# Designing a minibinder for LOB domain-containing protein 25

The target is LOB domain-containing protein 25 from Arabidopsis thaliana.

Target sequence: MPKRETKKIKPSQEVIKEGPFLVAIHLKGIYMSNYTNSPCAACKFLRRKCTSDCVFAPYFPPEEPTKFANVHRIFGASNVSKILHEVAPHQREDAVNSLAYEAEARLKDPVYGCVGAISVLQRQVLRLQRELEETNADLMRYAGCLGGETTSAYGGRRG

Starting binder sequence: SVLKTISEILSILKDFMEGKISPDEALEQGDEKEEELLKEDPNMKEVARLFKAPFWIPRILQILQ

Modelled complex:
């Protein structure tokens, strides 16, 4: 082990310093190398060796640990593995991301899942469509009334 | 426009939820609309992913039976 009369990171803008900080950067470098060569988020979570043919590795990068944790909680690792093996390779990313979204949605809304989130978005789209229609109608009325009326809505509030 | 493309995606979702199209038809149509949406605004990838998620669920459940 390097000499570690360690002291914490000095100013946040400096990541390379002598002594304990250089040791921490070196250990992080070793950890990052092992991390990128070894465990995806799924294997890290499951505490198992991540092999070169790990079915999870392409879709659960170690930088996104919550993605796998959510999917594991809702569906379980064996079910995710089964889905990945049954789905054609070119569709696997979409399937996994749909699983991840459904899992996260169910944790927030156990009854409705992603259907609940989509219903909220549908209402927002309908609202935006109505606003667009109202704005267009106002523009048509304004174009027909050009030179007729003036409305001063903002002048009286500044002062 | 982005709003028009989103409305078309929601129409696909409505047809899917009503049983008028199959999950495979919904995925195919959803992929086409995703391409259109991303041409209009590349930052809409997460929105497109959200809208396609329900189309995957029946296939996933069939696999898990």
């Amino acid at each position: 082990m390097p000499k570690r009369e360690t002291k914490k990171i000095k100013p946040s803008q400096e990541v390379i310093k002598e002594g304990p900080f250089l040791v921490a950067i070196h250990l992080k470098g070793i950890y990052m190398s092992n991390y990128t060569n070894s465990p995806c988020a799924a294997c890290k979570f499951l505490r198992r060796k991540c092999t070169s043919d790990c079915v999870f590795a392409p879709y659960f990068p170690p930088e996104e640990p919550t993605k796998f944790a959510n999917v594991h909680r809702i569906f379980g690792a064996s079910n995710v593995s089964k889905i990945l093996h049954e789905v054609a390779p070119h569709q696997r990313e979409d399937a996994v991301n749909s699983l991840a979204y459904e899992a996260e949605a169910r944790l927030k809304d156990p009854v409705y899942g992603c259907v609940g989130a989509i219903s909220v978005l549908q209402r927002q789209v309908l609202r935006l469509q109505r606003e667009l229609e109202e704005t267009n109608a106002d523009l048509m009325r304004y174009a027909g009334c050009l030179g007729g009326e003036t409305t001063s809505a903002y002048g009286g509030r500044r002062g | 426009s982005v709003l028009k493309t989103i409305s078309e995606i929601l129409s696909i979702l409505k047809d899917f939820m009503e049983g008028k199209i199959s999950p495979d038809e919904a995925l195919e149509q959803g992929d086409e609309k995703e391409e259109e949406l991303l041409k209009e605004d590349p930052n809409m990838k997460e929105v497109a992913r959200l809208f396609k998620a329900p189309f995957w669920i029946p296939r996933i459940l069939q696999i898990l039976q």

All structures and binding effects described here are computed predictions, not measurements.

## Ser11→Glu, Lys39→Glu and Ala53→Ser

Q: In the starting binder, Ala53 on helix 3 packs against target Ser98 and Tyr101, while Ser11 (helix 1) and Lys39 (helix 2) make no lasting contact. What is the expected binding outcome of Ser11→Glu, Lys39→Glu and Ala53→Ser together?

A: Probably greatly diminished binding, and the binder can no longer be placed reliably. A hydroxyl may be unwelcome where Ala53 packs, but the glutamates could also be responsible. The starting design remains the incumbent.

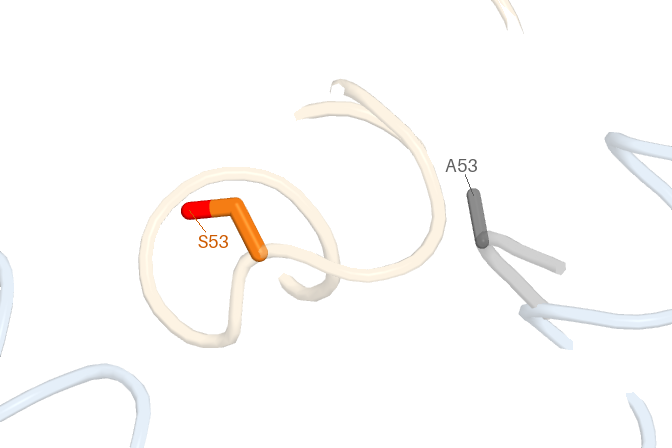
Ala53→Ser, with the old binder laid onto the new pose, the old side chain gray and the new orange; target residues, blue in close-ups, are too distant to appear. In every panel, a dashed line is a polar contact in that particular model; the text follows the consensus of the predictions, so the two can differ.

## Pro58→Val

Q: Binder Pro58 lies in helix 3 without consistently touching the target. Does Pro58→Val do anything to binding at all?

A: Not really, it is predicted to be neutral. Val58 also stays off the target. Helix 1 trades contacts: Leu10 gains target Leu126 and Gln129, while binder Leu3, Ile6 and Leu13 lose some packing. The change is not kept.

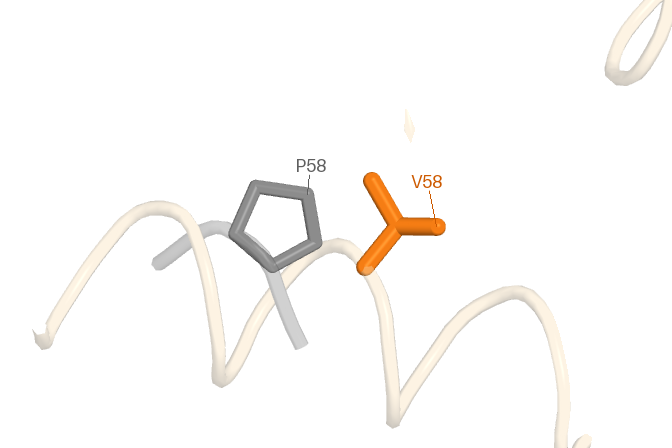
Pro58→Val, with no target residue near enough to draw.

## Trp56→Lys

Q: Binder Trp56, on helix 3, rests against target Val87, Gln91, Asp94, Ala95 and Ser98. Is Trp56→Lys tolerated without loss of affinity?

A: No, predicted affinity falls. Lys56 forms a salt bridge with target Asp94 but leaves the rest of the patch, and the binder shifts. A charge pair apparently cannot replace the broad ring's packing. The incumbent stays.

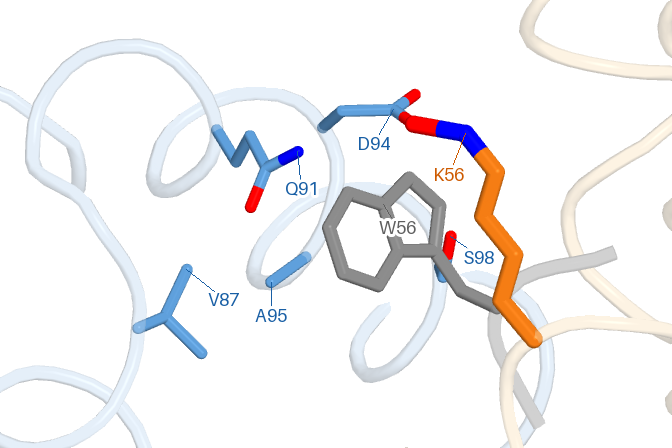
Trp56→Lys beside target Val87, Gln91, Asp94, Ala95 and Ser98.

## Leu13→Ile, Ile60→Tyr and Ile63→Gln

Q: Binder Leu13 (helix 1) touches target Ile118. On helix 3, Ile60 meets target Ile83 and Leu99, and Ile63 meets target Lys82, Ile83 and Glu86, with a backbone hydrogen bond to Lys82. How do Leu13→Ile, Ile60→Tyr and Ile63→Gln alter recognition of the target?

A: Predicted recognition worsens sharply, leaving no dependable binding arrangement. Tyr60 may crowd a nonpolar patch and Gln63 may cover it poorly, but no change is isolated. All are dropped.

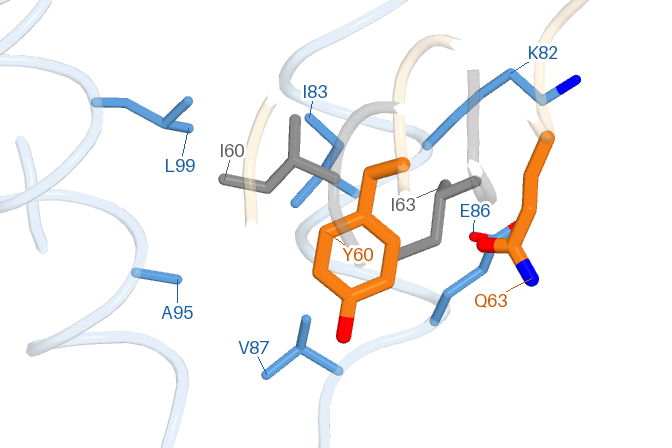
Ile60→Tyr and Ile63→Gln among target Lys82, Ile83, Glu86, Val87, Ala95 and Leu99.

## Lys52→Tyr

Q: Binder Lys52, on helix 3, forms a salt bridge with target Asp94. Suppose Lys52→Tyr were present. Would this become a poorer binder?

A: Yes, a far poorer one in the prediction, with its position on the target uncertain. Tyrosine removes a positive charge that probably also eases repulsion between target Asp94 and nearby binder Asp31. Lys52 stays.

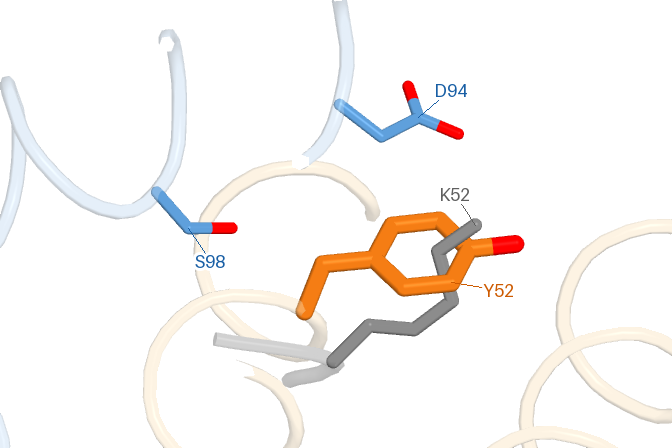
Lys52→Tyr near target Asp94 and Ser98.

## Phe51→Val, Pro54→Ala and Ile57→Met

Q: Along binder helix 3, Phe51 touches target Leu121, Pro54 touches target Cys114 and Ile118, and Ile57 touches target Glu102. What is the expected outcome of Phe51→Val, Pro54→Ala and Ile57→Met?

A: Probably much improved binding. Val51 only grazes target Ile118 and Leu121, Ala54 retains target Ile118, and Met57 reaches target Phe75 as well as Glu102. Binder Ile6 gains target Leu121, and binder Leu50 gains target Cys114 and Ala117.

Methionine's flexible reach, a more regular helix without proline, and reduced bulk at position 51 could each help, but their shares are unknown. This variant becomes the incumbent.

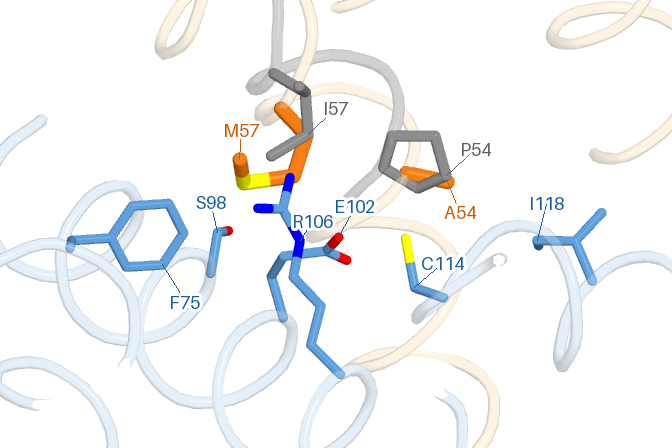
Ile57→Met and Pro54→Ala with target Phe75, Ser98, Glu102, Arg106, Cys114 and Ile118.

## Ile9→Leu

Q: Binder Ile9, in helix 1, has no persistent partner on the target. Does Ile9→Leu do anything to binding at all?

A: Yes, it strengthens predicted binding. Leu9 has no such partner either, so the contacts do not explain the gain. Leucine's greater preference for helices might steady the binder. The change joins the incumbent.

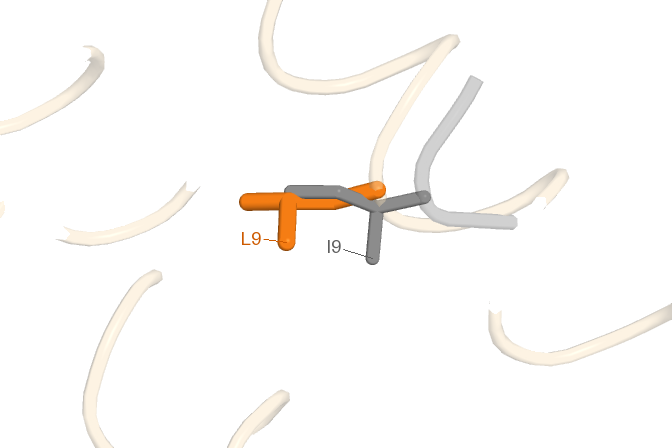
Ile9→Leu, with no target residue within drawing range.

## Leu50→Tyr

Q: Binder Leu50, on helix 3, nestles among target Tyr101, Cys114, Ala117, Ile118 and Leu121. Is Leu50→Tyr tolerated without loss of affinity?

A: No, modelled affinity drops steeply. Of those partners, Tyr50 keeps only Cys114 and Ala117. Binder Ile6 and Leu10 also lose target Leu121, although contacts form elsewhere, including a hydrogen bond from binder Arg49 to target Tyr101. The ring is probably too bulky for this site. Leu50 stays.

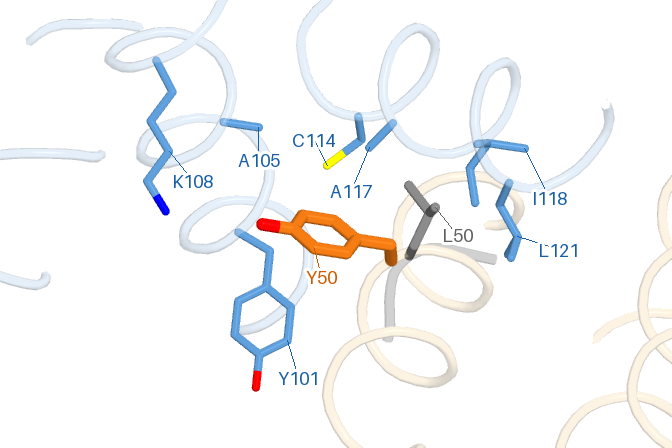
Leu50→Tyr amid target residues including Tyr101, Cys114, Ala117, Ile118 and Leu121.

## Leu61→Gln

Q: Binder Leu61, on helix 3, just brushes target Arg106. How does Leu61→Gln alter the way the binder recognises the target?

A: Predicted recognition is essentially unchanged. Gln61 makes the same glancing contact, suggesting an edge position that accepts a polar or nonpolar side chain. The incumbent keeps leucine.

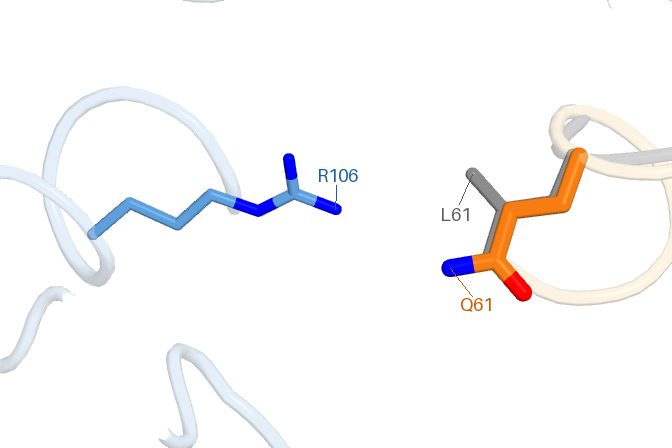
Leu61→Gln next to target Arg106.

## Lys4→Glu

Q: Binder Lys4, early in helix 1, makes no sustained target contact. With Lys4→Glu, would this become a poorer binder?

A: No, it is expected to be about as good as before. Glu4 also stays clear of the target, which probably explains why reversing the charge matters little. The change is not carried forward.

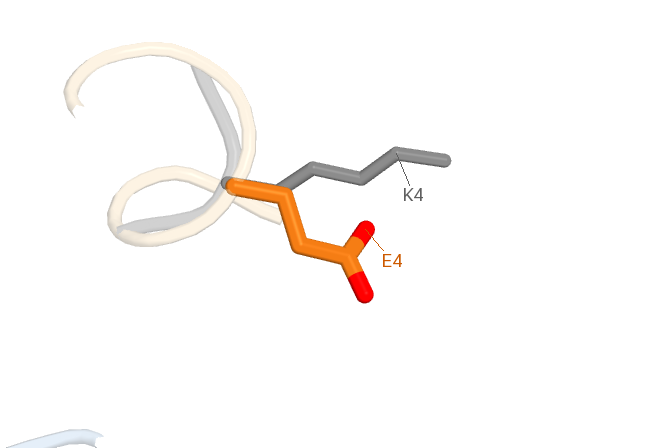
Lys4→Glu, with no target residue close enough to show.

## Arg49→Phe, Leu50→Lys and Met57→Tyr

Q: On binder helix 3, Arg49 leans on target Tyr101, and Leu50 sits among target Tyr101, Cys114, Ala117, Ile118 and Leu121. Binder Met57 meets target Phe75 and Glu102. What outcome is expected from Arg49→Phe, Leu50→Lys and Met57→Tyr?

A: Probably much weaker binding, and no trustworthy complex emerges. Burying a charge at position 50 could be costly, as could fitting in either new ring, but the effects cannot be separated. The incumbent stands.

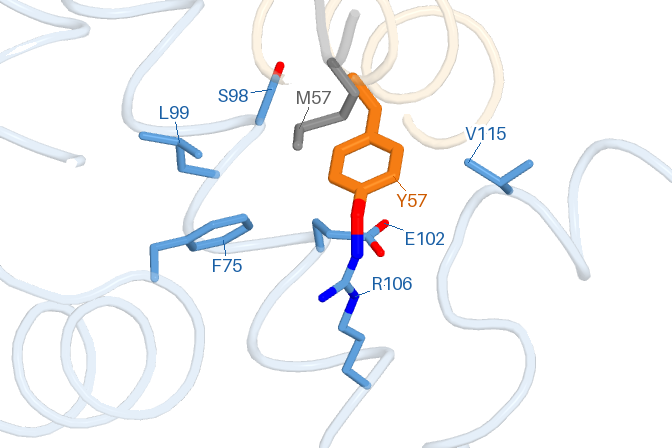
Met57→Tyr with target Phe75, Ser98, Leu99, Glu102, Arg106 and Val115.

## Pro58→Val in a different background

Q: Binder Pro58 still lacks a regular target contact, but the incumbent now carries Leu9, Val51, Ala54 and Met57. Does Pro58→Val do anything to binding here?

A: Yes, it strengthens computed binding. Val58 remains off the interface, but neighbouring Met57 gains target Ser98 and Leu99. Meanwhile, binder Leu50 loses target Tyr101 and Leu121, and binder Ile63 loses its hydrogen bond to target Lys82.

Removing proline may let helix 3 seat the methionine more fully, an opportunity absent when the same change was neutral beside Ile57. This variant becomes the incumbent.

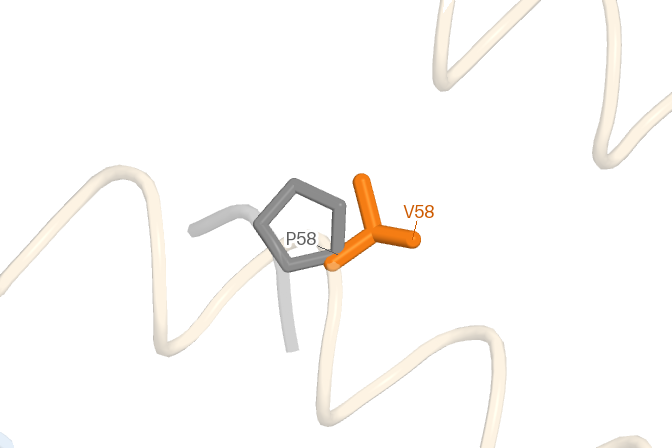
Pro58→Val, with the target too distant to be drawn.

## Trp56→Arg

Q: Binder Trp56 still covers target Val87, Gln91, Asp94, Ala95 and Ser98. Is Trp56→Arg tolerated without loss of affinity?

A: No, a large loss is predicted, with no convincing placement of the binder. Arginine could in principle pair with target Asp94, but, as with lysine, positive charge seems a poor substitute for a wide, mostly nonpolar surface. Trp56 stays.

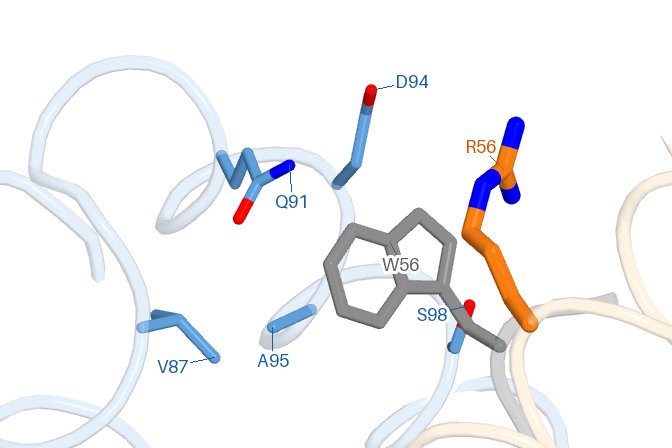
Trp56→Arg beside target Val87, Gln91, Asp94, Ala95 and Ser98.

## Leu3→Tyr

Q: Binder Leu3, at the start of helix 1, touches target Leu128. How does Leu3→Tyr alter recognition?

A: Modelled recognition is about the same. Tyr3 keeps target Leu128 and adds the target's terminal Gly159. Binder Ser7 hydrogen-bonds to target Gln129, and binder Leu50 regains target Tyr101 and Leu121. This end seems to have room for a ring, yet the added contacts bring no clear benefit. The incumbent is retained.

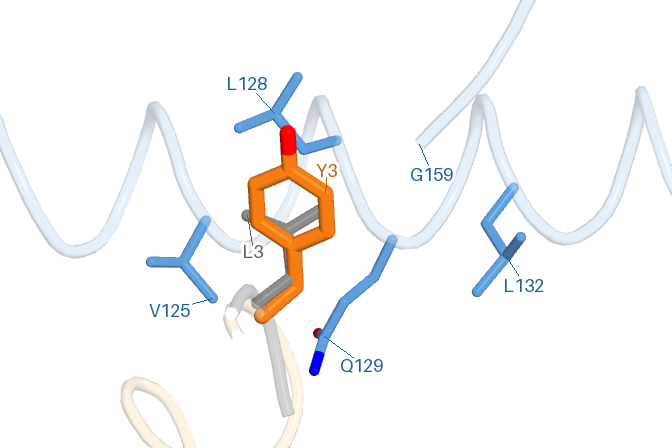
Leu3→Tyr near target Val125, Leu128, Gln129, Leu132 and Gly159.

## Leu50→Gln

Q: Binder Leu50 now lies against target Cys114, Ala117 and Ile118. Suppose Leu50→Gln were present. Would this become a poorer binder?

A: No, it is predicted to bind about as well. Gln50 touches target Ala117 and Tyr101 and hydrogen-bonds to that tyrosine, as does binder Glu46. Binder Val51 gains target Leu121, while binder Leu10 loses target Ile118 and Gln122. Glutamine is slimmer than tyrosine, and the new hydrogen bonds may offset lost packing. The change is not kept.

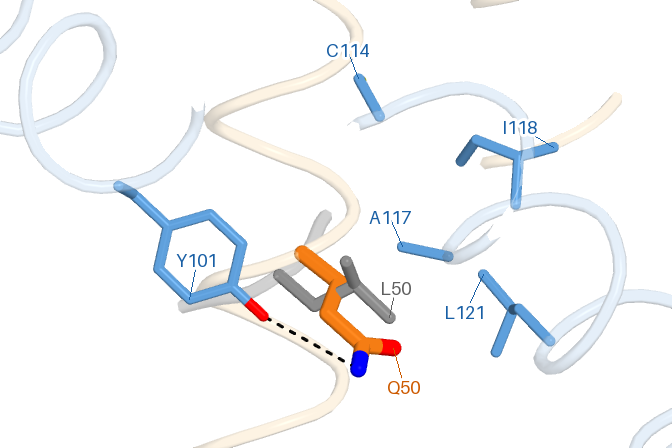
Leu50→Gln among target Tyr101, Cys114, Ala117, Ile118 and Leu121.

## The resulting design

The best design carries Ile9→Leu, Phe51→Val, Pro54→Ala, Ile57→Met and Pro58→Val. It is predicted to bind far better than the starting design, with a confidently modelled interface.

Final binder sequence: SVLKTISELLSILKDFMEGKISPDEALEQGDEKEEELLKEDPNMKEVARLVKAAFWMVRILQILQ

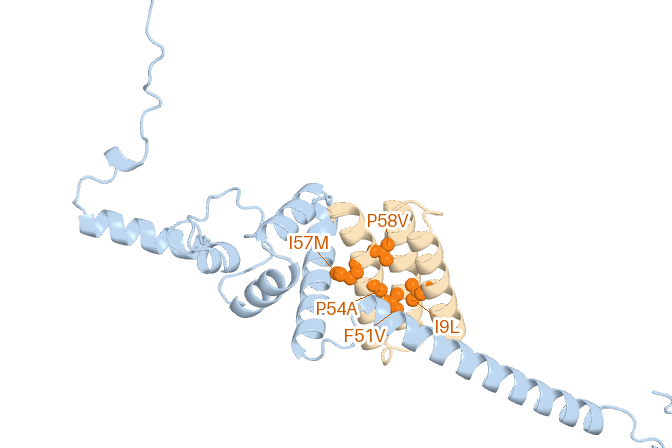
The whole final complex, with the target pale blue, the binder pale orange and side chains that differ from the start as orange spheres.

## What this target wants from a binder

The predictions favor a largely nonpolar face on helix 3. It carries a broad aromatic residue, Trp56, over the target patch around Ala95, and a positive one, Lys52, beside target Asp94. Flexible Met57 reaches target Phe75 and Leu99, while aliphatic Ile60, Ile63 and Leu64 gather around target Ile83. On helix 1, Leu3, Ile6, Leu10 and Leu13 line the target stretch from Ile118 to Leu128.

Binder position 50 appears to need moderate size, with either leucine or glutamine accepted. The predictions also favor leucine at position 9 and replacing the prolines at 54 and 58, although Val51, Ala54 and Met57 are supported only as a set, and Val58 helps only in the later background. Positions 3, 4 and 61 tolerate the changes tried.

The predictions argue against lysine or arginine at 56 and tyrosine at 50 or 52. More tentatively, because they appear only in combined variants, Lys50, Ser53, Gln63 and aromatic rings at 49, 57 or 60 are also worth avoiding in the binder.